The target is a phage minor tail protein from Dialister micraerophilus, possibly just one domain of it: MANSIKKFPHDKIKALPSYPFEISPEDTSRVSKFEDGTTQGLKIKTRSRAVYSVNYNDITYEDFRIIYSFLKDEVNFGASSFLWINPITNETQEVRLLKIKKAINTSINYWSINFEVGEI

The starting binder is: SEAIWERQVGNLDGQRKLRVNYIDKVKKDEKLSEEEKEKKIEEAIDGFYLQLGKLIDRLDDEAPKKVAKKMKKKLKKIEKRFVKQVEEILNQ

Predicted structure:
């Protein structure tokens, strides 16, 4: 039982995401350099993965701490994947944290946290 | 301040636009069965009302009553626009 997949704490926070749904293909337009016969070239990716920009703007410190602690302590900054509800489709997806873009105090009582997740 | 809540309402309106675009894409996707389309569209509609409900709860819990009332009036207009756009997609 210790290995169950972690779930993003949607039910523990009051905040709703803002523009959490910027889908881009994972940047897979890589220009591969092929050397003369002596070096294997890079394999072309056979599938596209979505990258979502998830934004929680002007949320309470309590909600900010819940989100940040999850990203830091539960999924160890992306070492573990997690289940996440896509706010546009309302579908649960398995994702991995790619980076935290911003974690700042925006006013006396409110914080913002913005991060990117990649589809698994 | 009122500006924070105006931003929150604007964020929901931005999400409305994304959801309408998604619903339109699903409706037009010839790879999906009619049952799959209906399920995906229903789930997206449910997501809008979930997010709307969360924002209304935050307004009631955290905003001054006068600001909450003003923002809820704006949210009602956003909901009406959402319903109209979804109905237009489903009737094409």
């Amino acid at each position: 039982m210790a290995n169950s997949i972690k779930k993003f704490p949607h039910d523990k926070i009051k905040a709703l995401p803002s523009y959490p749904f910027e889908i881009s293909p994972e940047d897979t337009s890589r220009v591969s350099k092929f050397e003369d016969g002596t070096t294997q070239g890079l394999k072309i990716k056979t599938r596209s993965r979505a990258v979502y920009s998830v934004n929680y703007n002007d949320i309470t410190y309590e909600d900010f701490r819940i989100i940040y602690s999850f990203l830091k302590d539960e999924v160890n900054f992306g070492a573990s994947s997690f289940l996440w509800i896509n706010p546009i489709t309302n579908e649960t997806q398995e994702v991995r944290l790619l980076k935290i873009k911003k974690a700042i105090n925006t006013s006396i009582n409110y914080w913002s946290i913005n991060f990117e997740v990649g589809e698994i | 301040s009122e500006a924070i809540w105006e931003r929150q309402v604007g964020n929901l309106d931005g999400q409305r636009k994304l959801r309408v675009n998604y619903i339109d894409k699903v409706k037009k996707d010839e790879k999906l069965s009619e049952e799959e389309k209906e399920k995906k569209i229903e789930e997206a509609i449910d997501g809008f009302y979930l997010q709307l409900g969360k924002l209304i709860d935050r307004l009631d819990d955290e905003a001054p009553k006068k600001v909450a009332k003003k923002m809820k009036k704006k949210l009602k207009k956003i909901e009406k626009r959402f319903v109209k756009q979804v109905e237009e997609i489903l009737n094409q």

The site takes in the target's H10, a loop running from I13 to F21, strand residues N57 to T60, the stretch from P87 to E91, and Y110. The binder meets it with its first two helices. All structures and outcomes here are computed predictions, with nothing measured. Each mutant is made from the best design so far and compared with it.

Binder K40, on the second helix, forms a salt bridge with target E91. Is K40→S likely to gain or lose affinity? It is predicted to lose a great deal, and no reliable bound structure emerges. Serine is short and uncharged, so the missing charge pair is a likely cause.

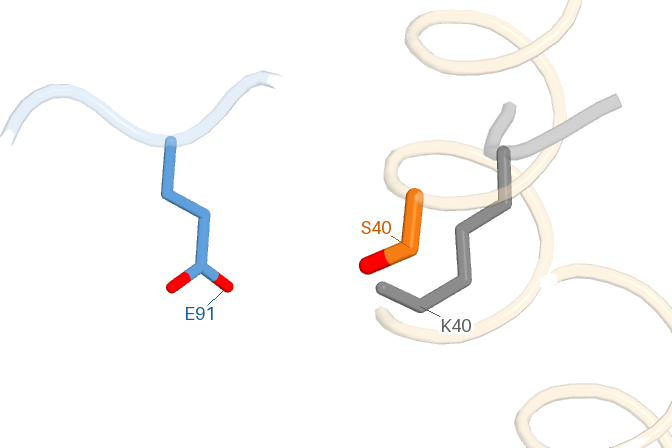
K40→S near target E91, with the old side chain gray, the new one orange and the target blue. Each close-up shows one of several predicted models, with close polar atoms joined by dashes; the description keeps to bonds found in a majority of the models.

Binder R19, on the first helix, hydrogen-bonds to the target's P87 backbone and rests against its I88. Would R19→I impair recognition? No, predicted recognition improves, and the edit is kept. Isoleucine gives up the hydrogen bond but stays against I88, which probably suits a compact nonpolar neighbor.

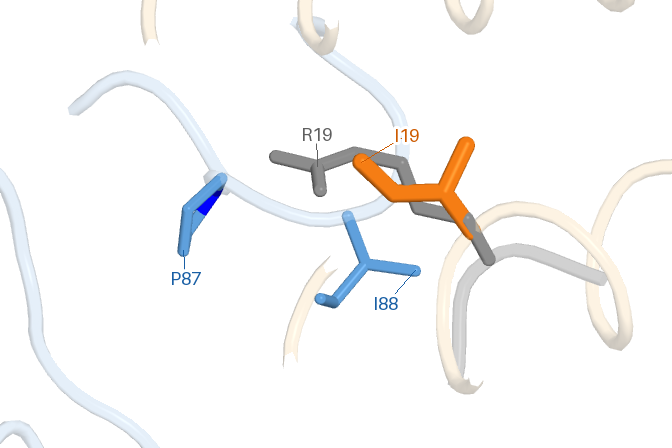
R19→I beside target P87 and I88.

The binder's new I19 lies against target I88. Does binding go down after I19→L? Yes, sharply in the prediction, which finds no convincing placement. Leucine differs only in branching, so shape may matter, though the contacts don't explain so large a drop.

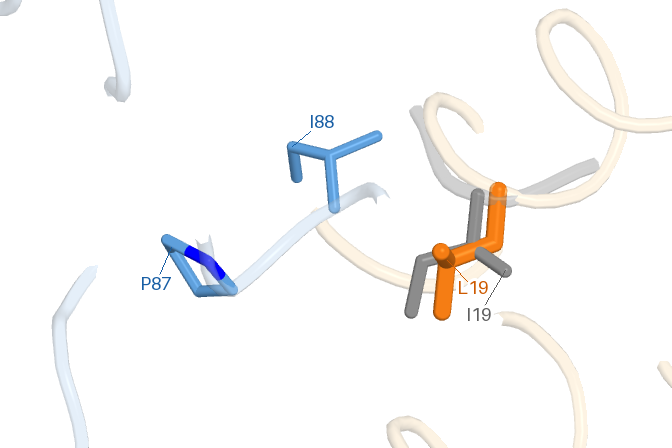
I19→L beside target P87 and I88.

Binder G47, on the second helix, only grazes target N90. Is G47→A a stronger or weaker binder? Weaker, as modelled. Alanine presses on N90, and the backbone hydrogen bond between binder E43 and N90 disappears. Even a methyl group may crowd this spot.

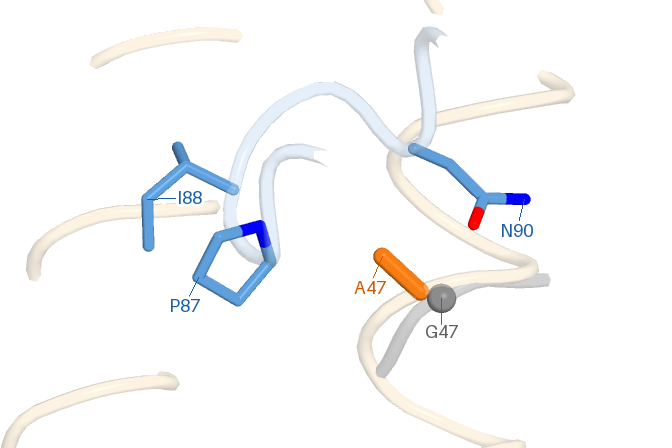
G47→A near target P87, I88 and N90.

Binder E43 has that backbone bond but sits near the like-charged target E91. Binder A44 skims target I88 and T89, while the third helix's E87 has no lasting contact. Do E43→R, A44→L and E87→K together gain or lose affinity? The predicted loss is large. R43 lies against target N90 and E91, and L44 against T89. Added bulk may be unwelcome, but no single edit can be blamed.

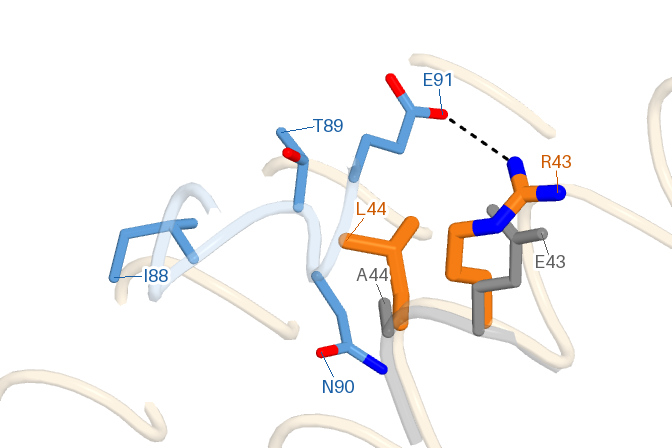
E43→R and A44→L with target I88, T89, N90 and E91.

Would G47→H, at the binder glycine grazing target N90, impair recognition? Yes, severely in the model, leaving no dependable pose. Like the alanine result, this suggests there is little room for a side chain.

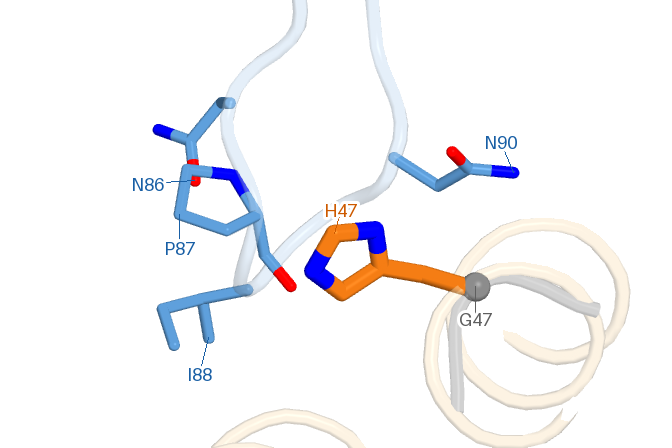
G47→H near target N86, P87, I88 and N90.

Binder E62, on the second helix, hydrogen-bonds to target Y110. Does binding drop after E62→N? Yes, predicted binding falls steeply, and the complex becomes uncertain. Asparagine, shorter and neutral, may be unable to reach the tyrosine and hold it as well.

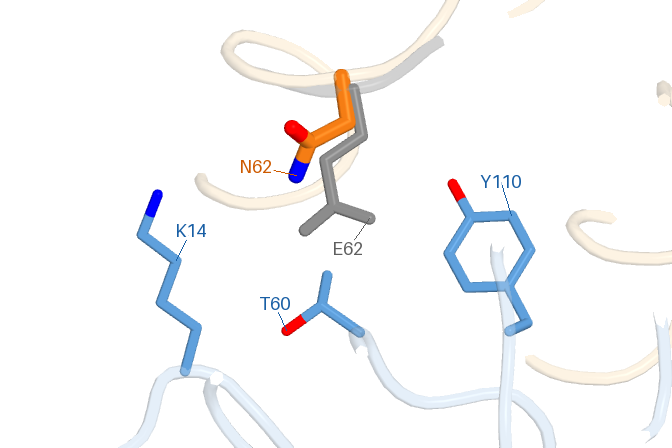
E62→N with target K14, T60 and Y110.

Binder Y22 rests on target I88 and T89, G47 grazes target N90, and D61 forms a salt bridge with target K14. Do Y22→L, G47→K and D61→N make a stronger or weaker binder? Much weaker by prediction, with no trustworthy pose. Crowding at 47 would fit the earlier mutants, but the lost ring and lost charge could also contribute.

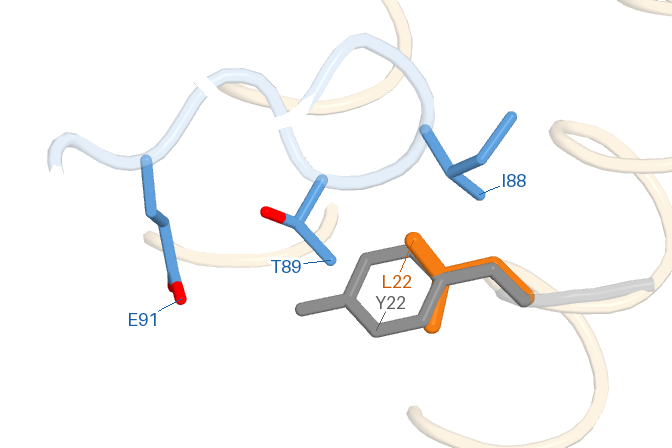
Y22→L beside target I88, T89 and E91.

On the first helix, Q8 and Q15 hydrogen-bond to the target backbone at N57 and P17 respectively, and Y22 covers target I88 and T89. Is affinity gained or lost with Q8→L, Q15→V and Y22→E? Much is expected to be lost, and the model cannot place the binder with confidence. Leucine and valine cannot make those bonds, and glutamate puts charge beside nonpolar I88, but their effects cannot be separated.

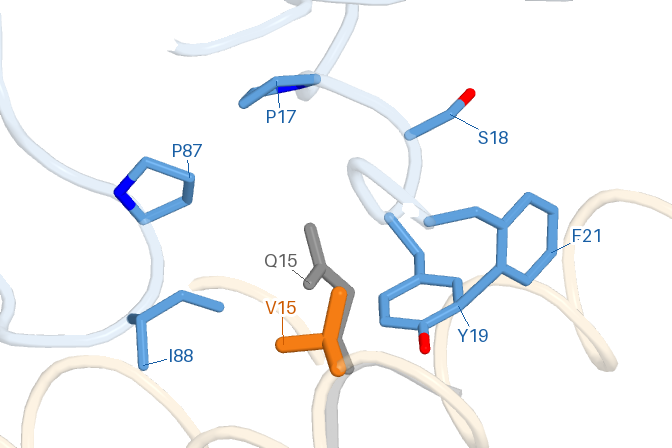
Q15→V with target P17, S18, Y19, F21, P87 and I88.

Binder R58, on the second helix, lies along target K14 and hydrogen-bonds to the backbone of target D58. Would R58→K impair recognition? Yes, the computed damage is large, and no clear pose remains. Lysine keeps the charge, so arginine's reach and flat, hydrogen-bonding tip probably matter.

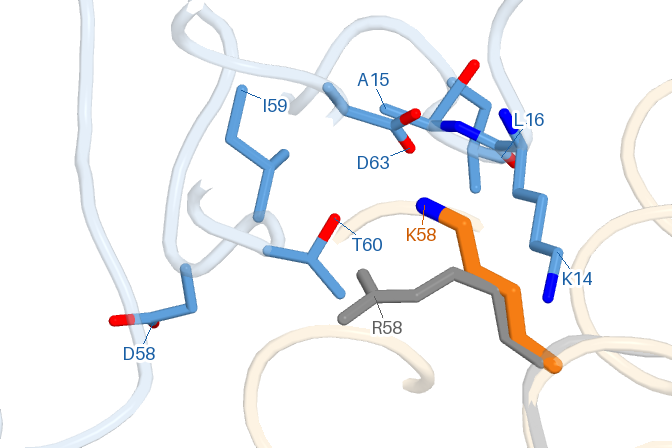
R58→K among target K14, A15, L16, D58, I59, T60 and D63.

Binder R7, on the first helix, forms a salt bridge with target D58. Does binding fall after R7→Y? No, it is predicted to stay about level, and R7 remains for now. Tyrosine hydrogen-bonds to target N57 instead, suggesting that the salt bridge is replaceable.

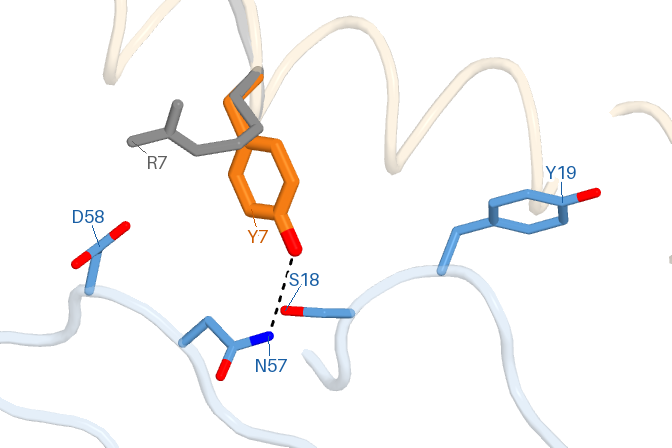
R7→Y with target S18, Y19, N57 and D58.

Binder N11, on the first helix, touches and hydrogen-bonds to target S18. Is N11→I stronger or weaker? Weaker, the prediction says. Isoleucine still touches S18 but cannot bond to it, and binder E62 loses its bond to target Y110. A polar group seems useful here.

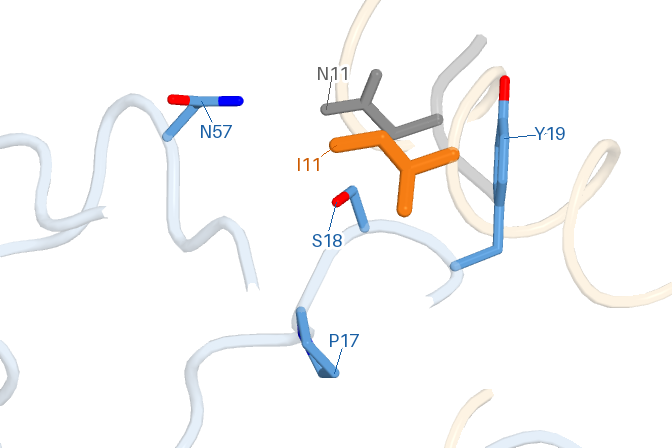
N11→I with target P17, S18, Y19 and N57.

Binder L55, on the second helix, just brushes target L16. Is L55→I likely to gain or lose affinity? A loss is predicted. Isoleucine brushes L16 too, so the contacts offer no explanation.

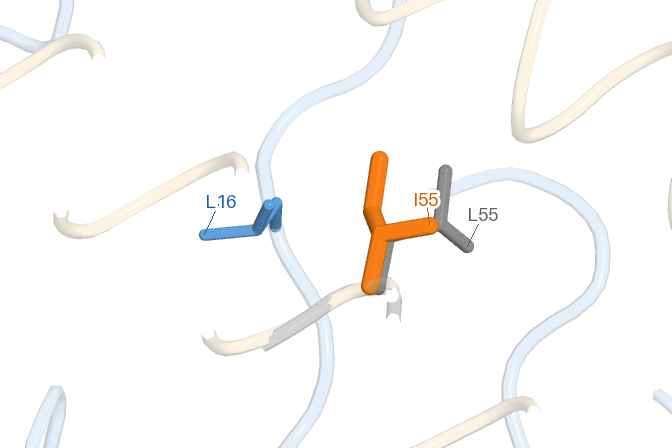
L55→I beside target L16.

Binder L12 and L55 lightly touch target L16, while binder L18 sits against target Y19 and I88. Would L12→F, L18→N and L55→M impair recognition? No, modelled recognition holds roughly steady, and the edits are not adopted. F12 remains marginal, N18 keeps only I88, and M55 settles against L16. Gains and losses may cancel.

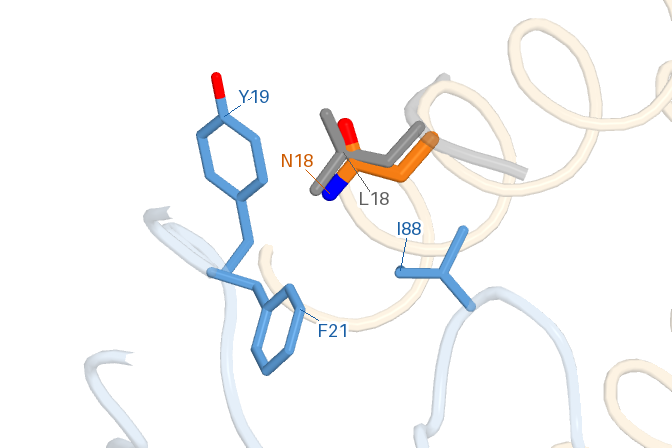
L18→N with target Y19, F21 and I88.

Binder R7 pairs with target D58, Q8 bonds to the target's N57 backbone, and E43 sits by target N90 and E91. Does binding go down after R7→H, Q8→F and E43→K? Yes, a long way in the prediction. H7 scarcely reaches the target, F8 trades its bond for contact with D58, and K43 lies against N90 and E91. Binder D61 also loses its salt bridge to target K14. The lost bonds may be responsible, though no edit is isolated.

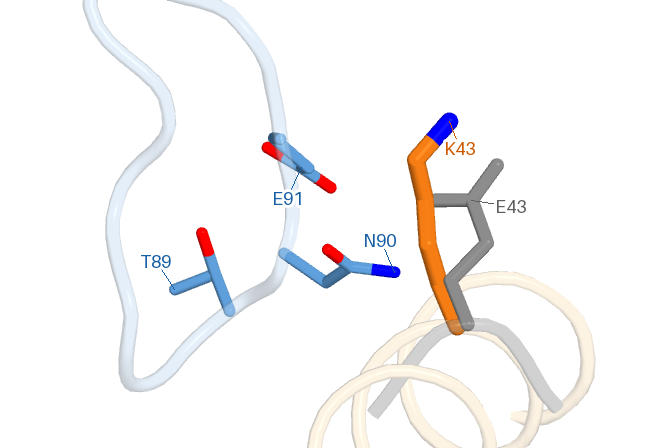
E43→K with target T89, N90 and E91.

Binder L12, on the first helix, hardly meets target L16. Is L12→Y stronger or weaker? Neither: it is predicted to be about on par, and leucine stays. Tyrosine makes just as little contact, so this position probably contributes little.

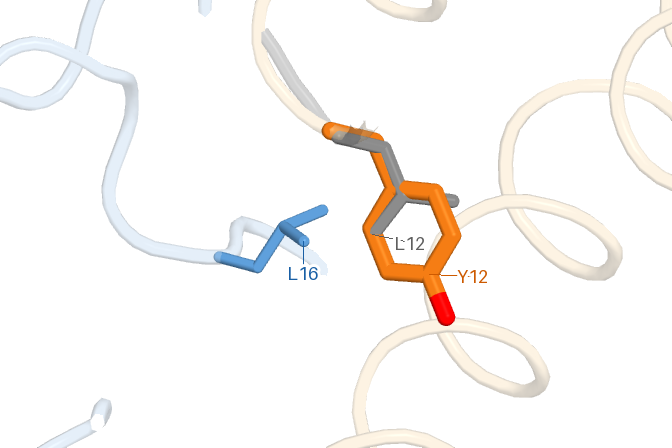
L12→Y near target L16.

Is R7→N, at the binder arginine paired with target D58, likely to gain or lose affinity? A gain is predicted, and the edit carries forward. N7 makes no steady contact, while binder K54 comes to rest on target L16. That contact also appeared in mutants that fared worse, so the gain is unexplained, but the salt bridge looks dispensable.

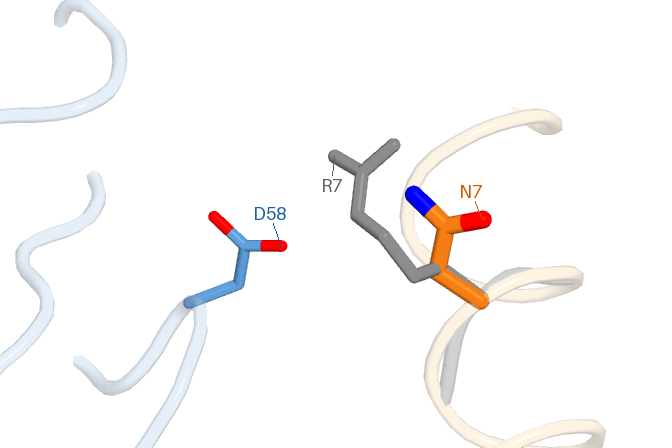
R7→N near target D58.

Binder Q15 hydrogen-bonds to the target's P17 backbone. Would Q15→T impair recognition? No, computed recognition improves, and this becomes the best design so far. Threonine drops the bond and only skims target Y19, P87 and I88. A smaller polar residue may fit more easily between these loops.

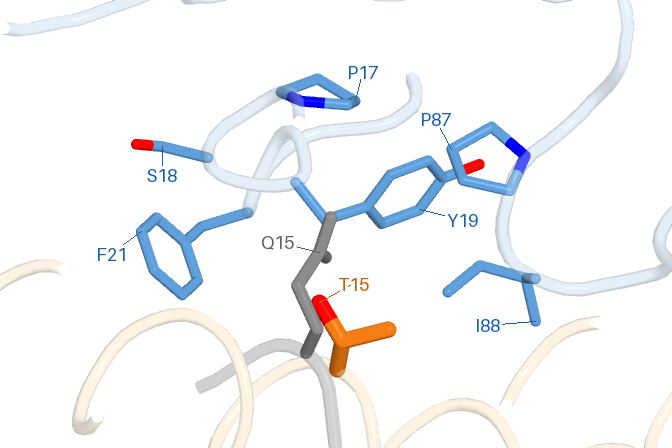
Q15→T with target P17, S18, Y19, F21, P87 and I88.

Binder I4 rests on target D58 and Y110, N11 bonds to target S18, and E43 bonds through its backbone to target N90, near E91. Does binding drop after I4→L, N11→S and E43→K? No, predicted binding rises, and all three are kept. L4 retains the same partners, S11 bonds to the target's Y19 backbone, and K43 keeps the N90 bond. Binder K54 gains a bond to the target's A15 backbone, and L55 closes onto target L16. Removing repulsion with E91 may help, but positive residues at 43 also appeared in much poorer mutants, so the credit belongs to the set.

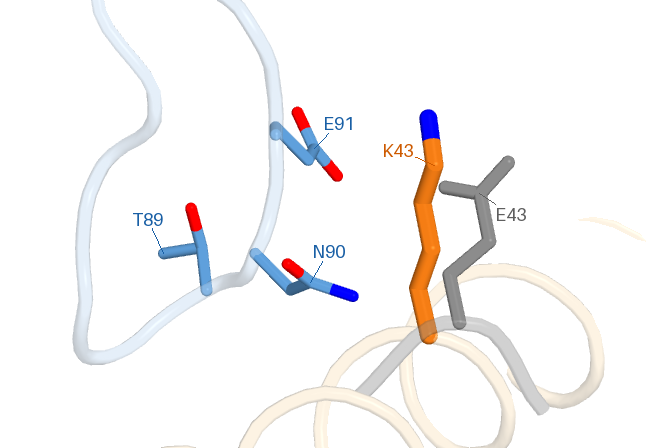
E43→K beside target T89, N90 and E91.

That mutant is the best overall. It carries I4→L, R7→N, N11→S, Q15→T, R19→I and E43→K, and is predicted to bind far better than the start, with a confidently modelled interface.

Its sequence is: SEALWENQVGSLDGTRKLIVNYIDKVKKDEKLSEEEKEKKIEKAIDGFYLQLGKLIDRLDDEAPKKVAKKMKKKLKKIEKRFVKQVEEILNQ

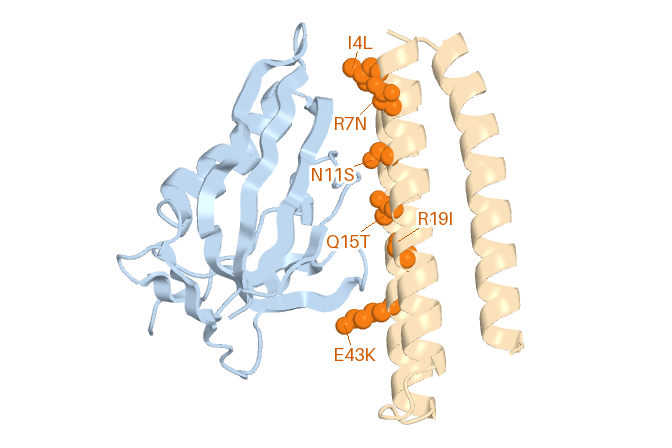
The final complex, with the target pale blue, the binder pale orange and side chains that differ from the start as orange spheres.

What does this target want from a binder? The predictions favor nonpolar cover for target I88, from isoleucine at binder position 19 alongside L18 and Y22. They favor long charged side chains at binder K40, R58 and E62, which meet target E91, the D58 backbone and Y110 respectively. Glycine is favored at binder position 47, and small polar residues at 7, 11 and 15, though serine at 11 was never tested alone.

Other binder residues support the modelled interface without having been tested singly. Q8 and K54 bond to the target's backbone, D61 pairs with target K14, and L4 rests on target D58 and Y110. Binder position 12 appears tolerant.

The predictions argue against adding a side chain at binder position 47, shortening the side chains at 40 or 62, and putting isoleucine at 11. They also warn against assuming that similar residues are interchangeable, since I19→L, L55→I and R58→K all lower predicted binding.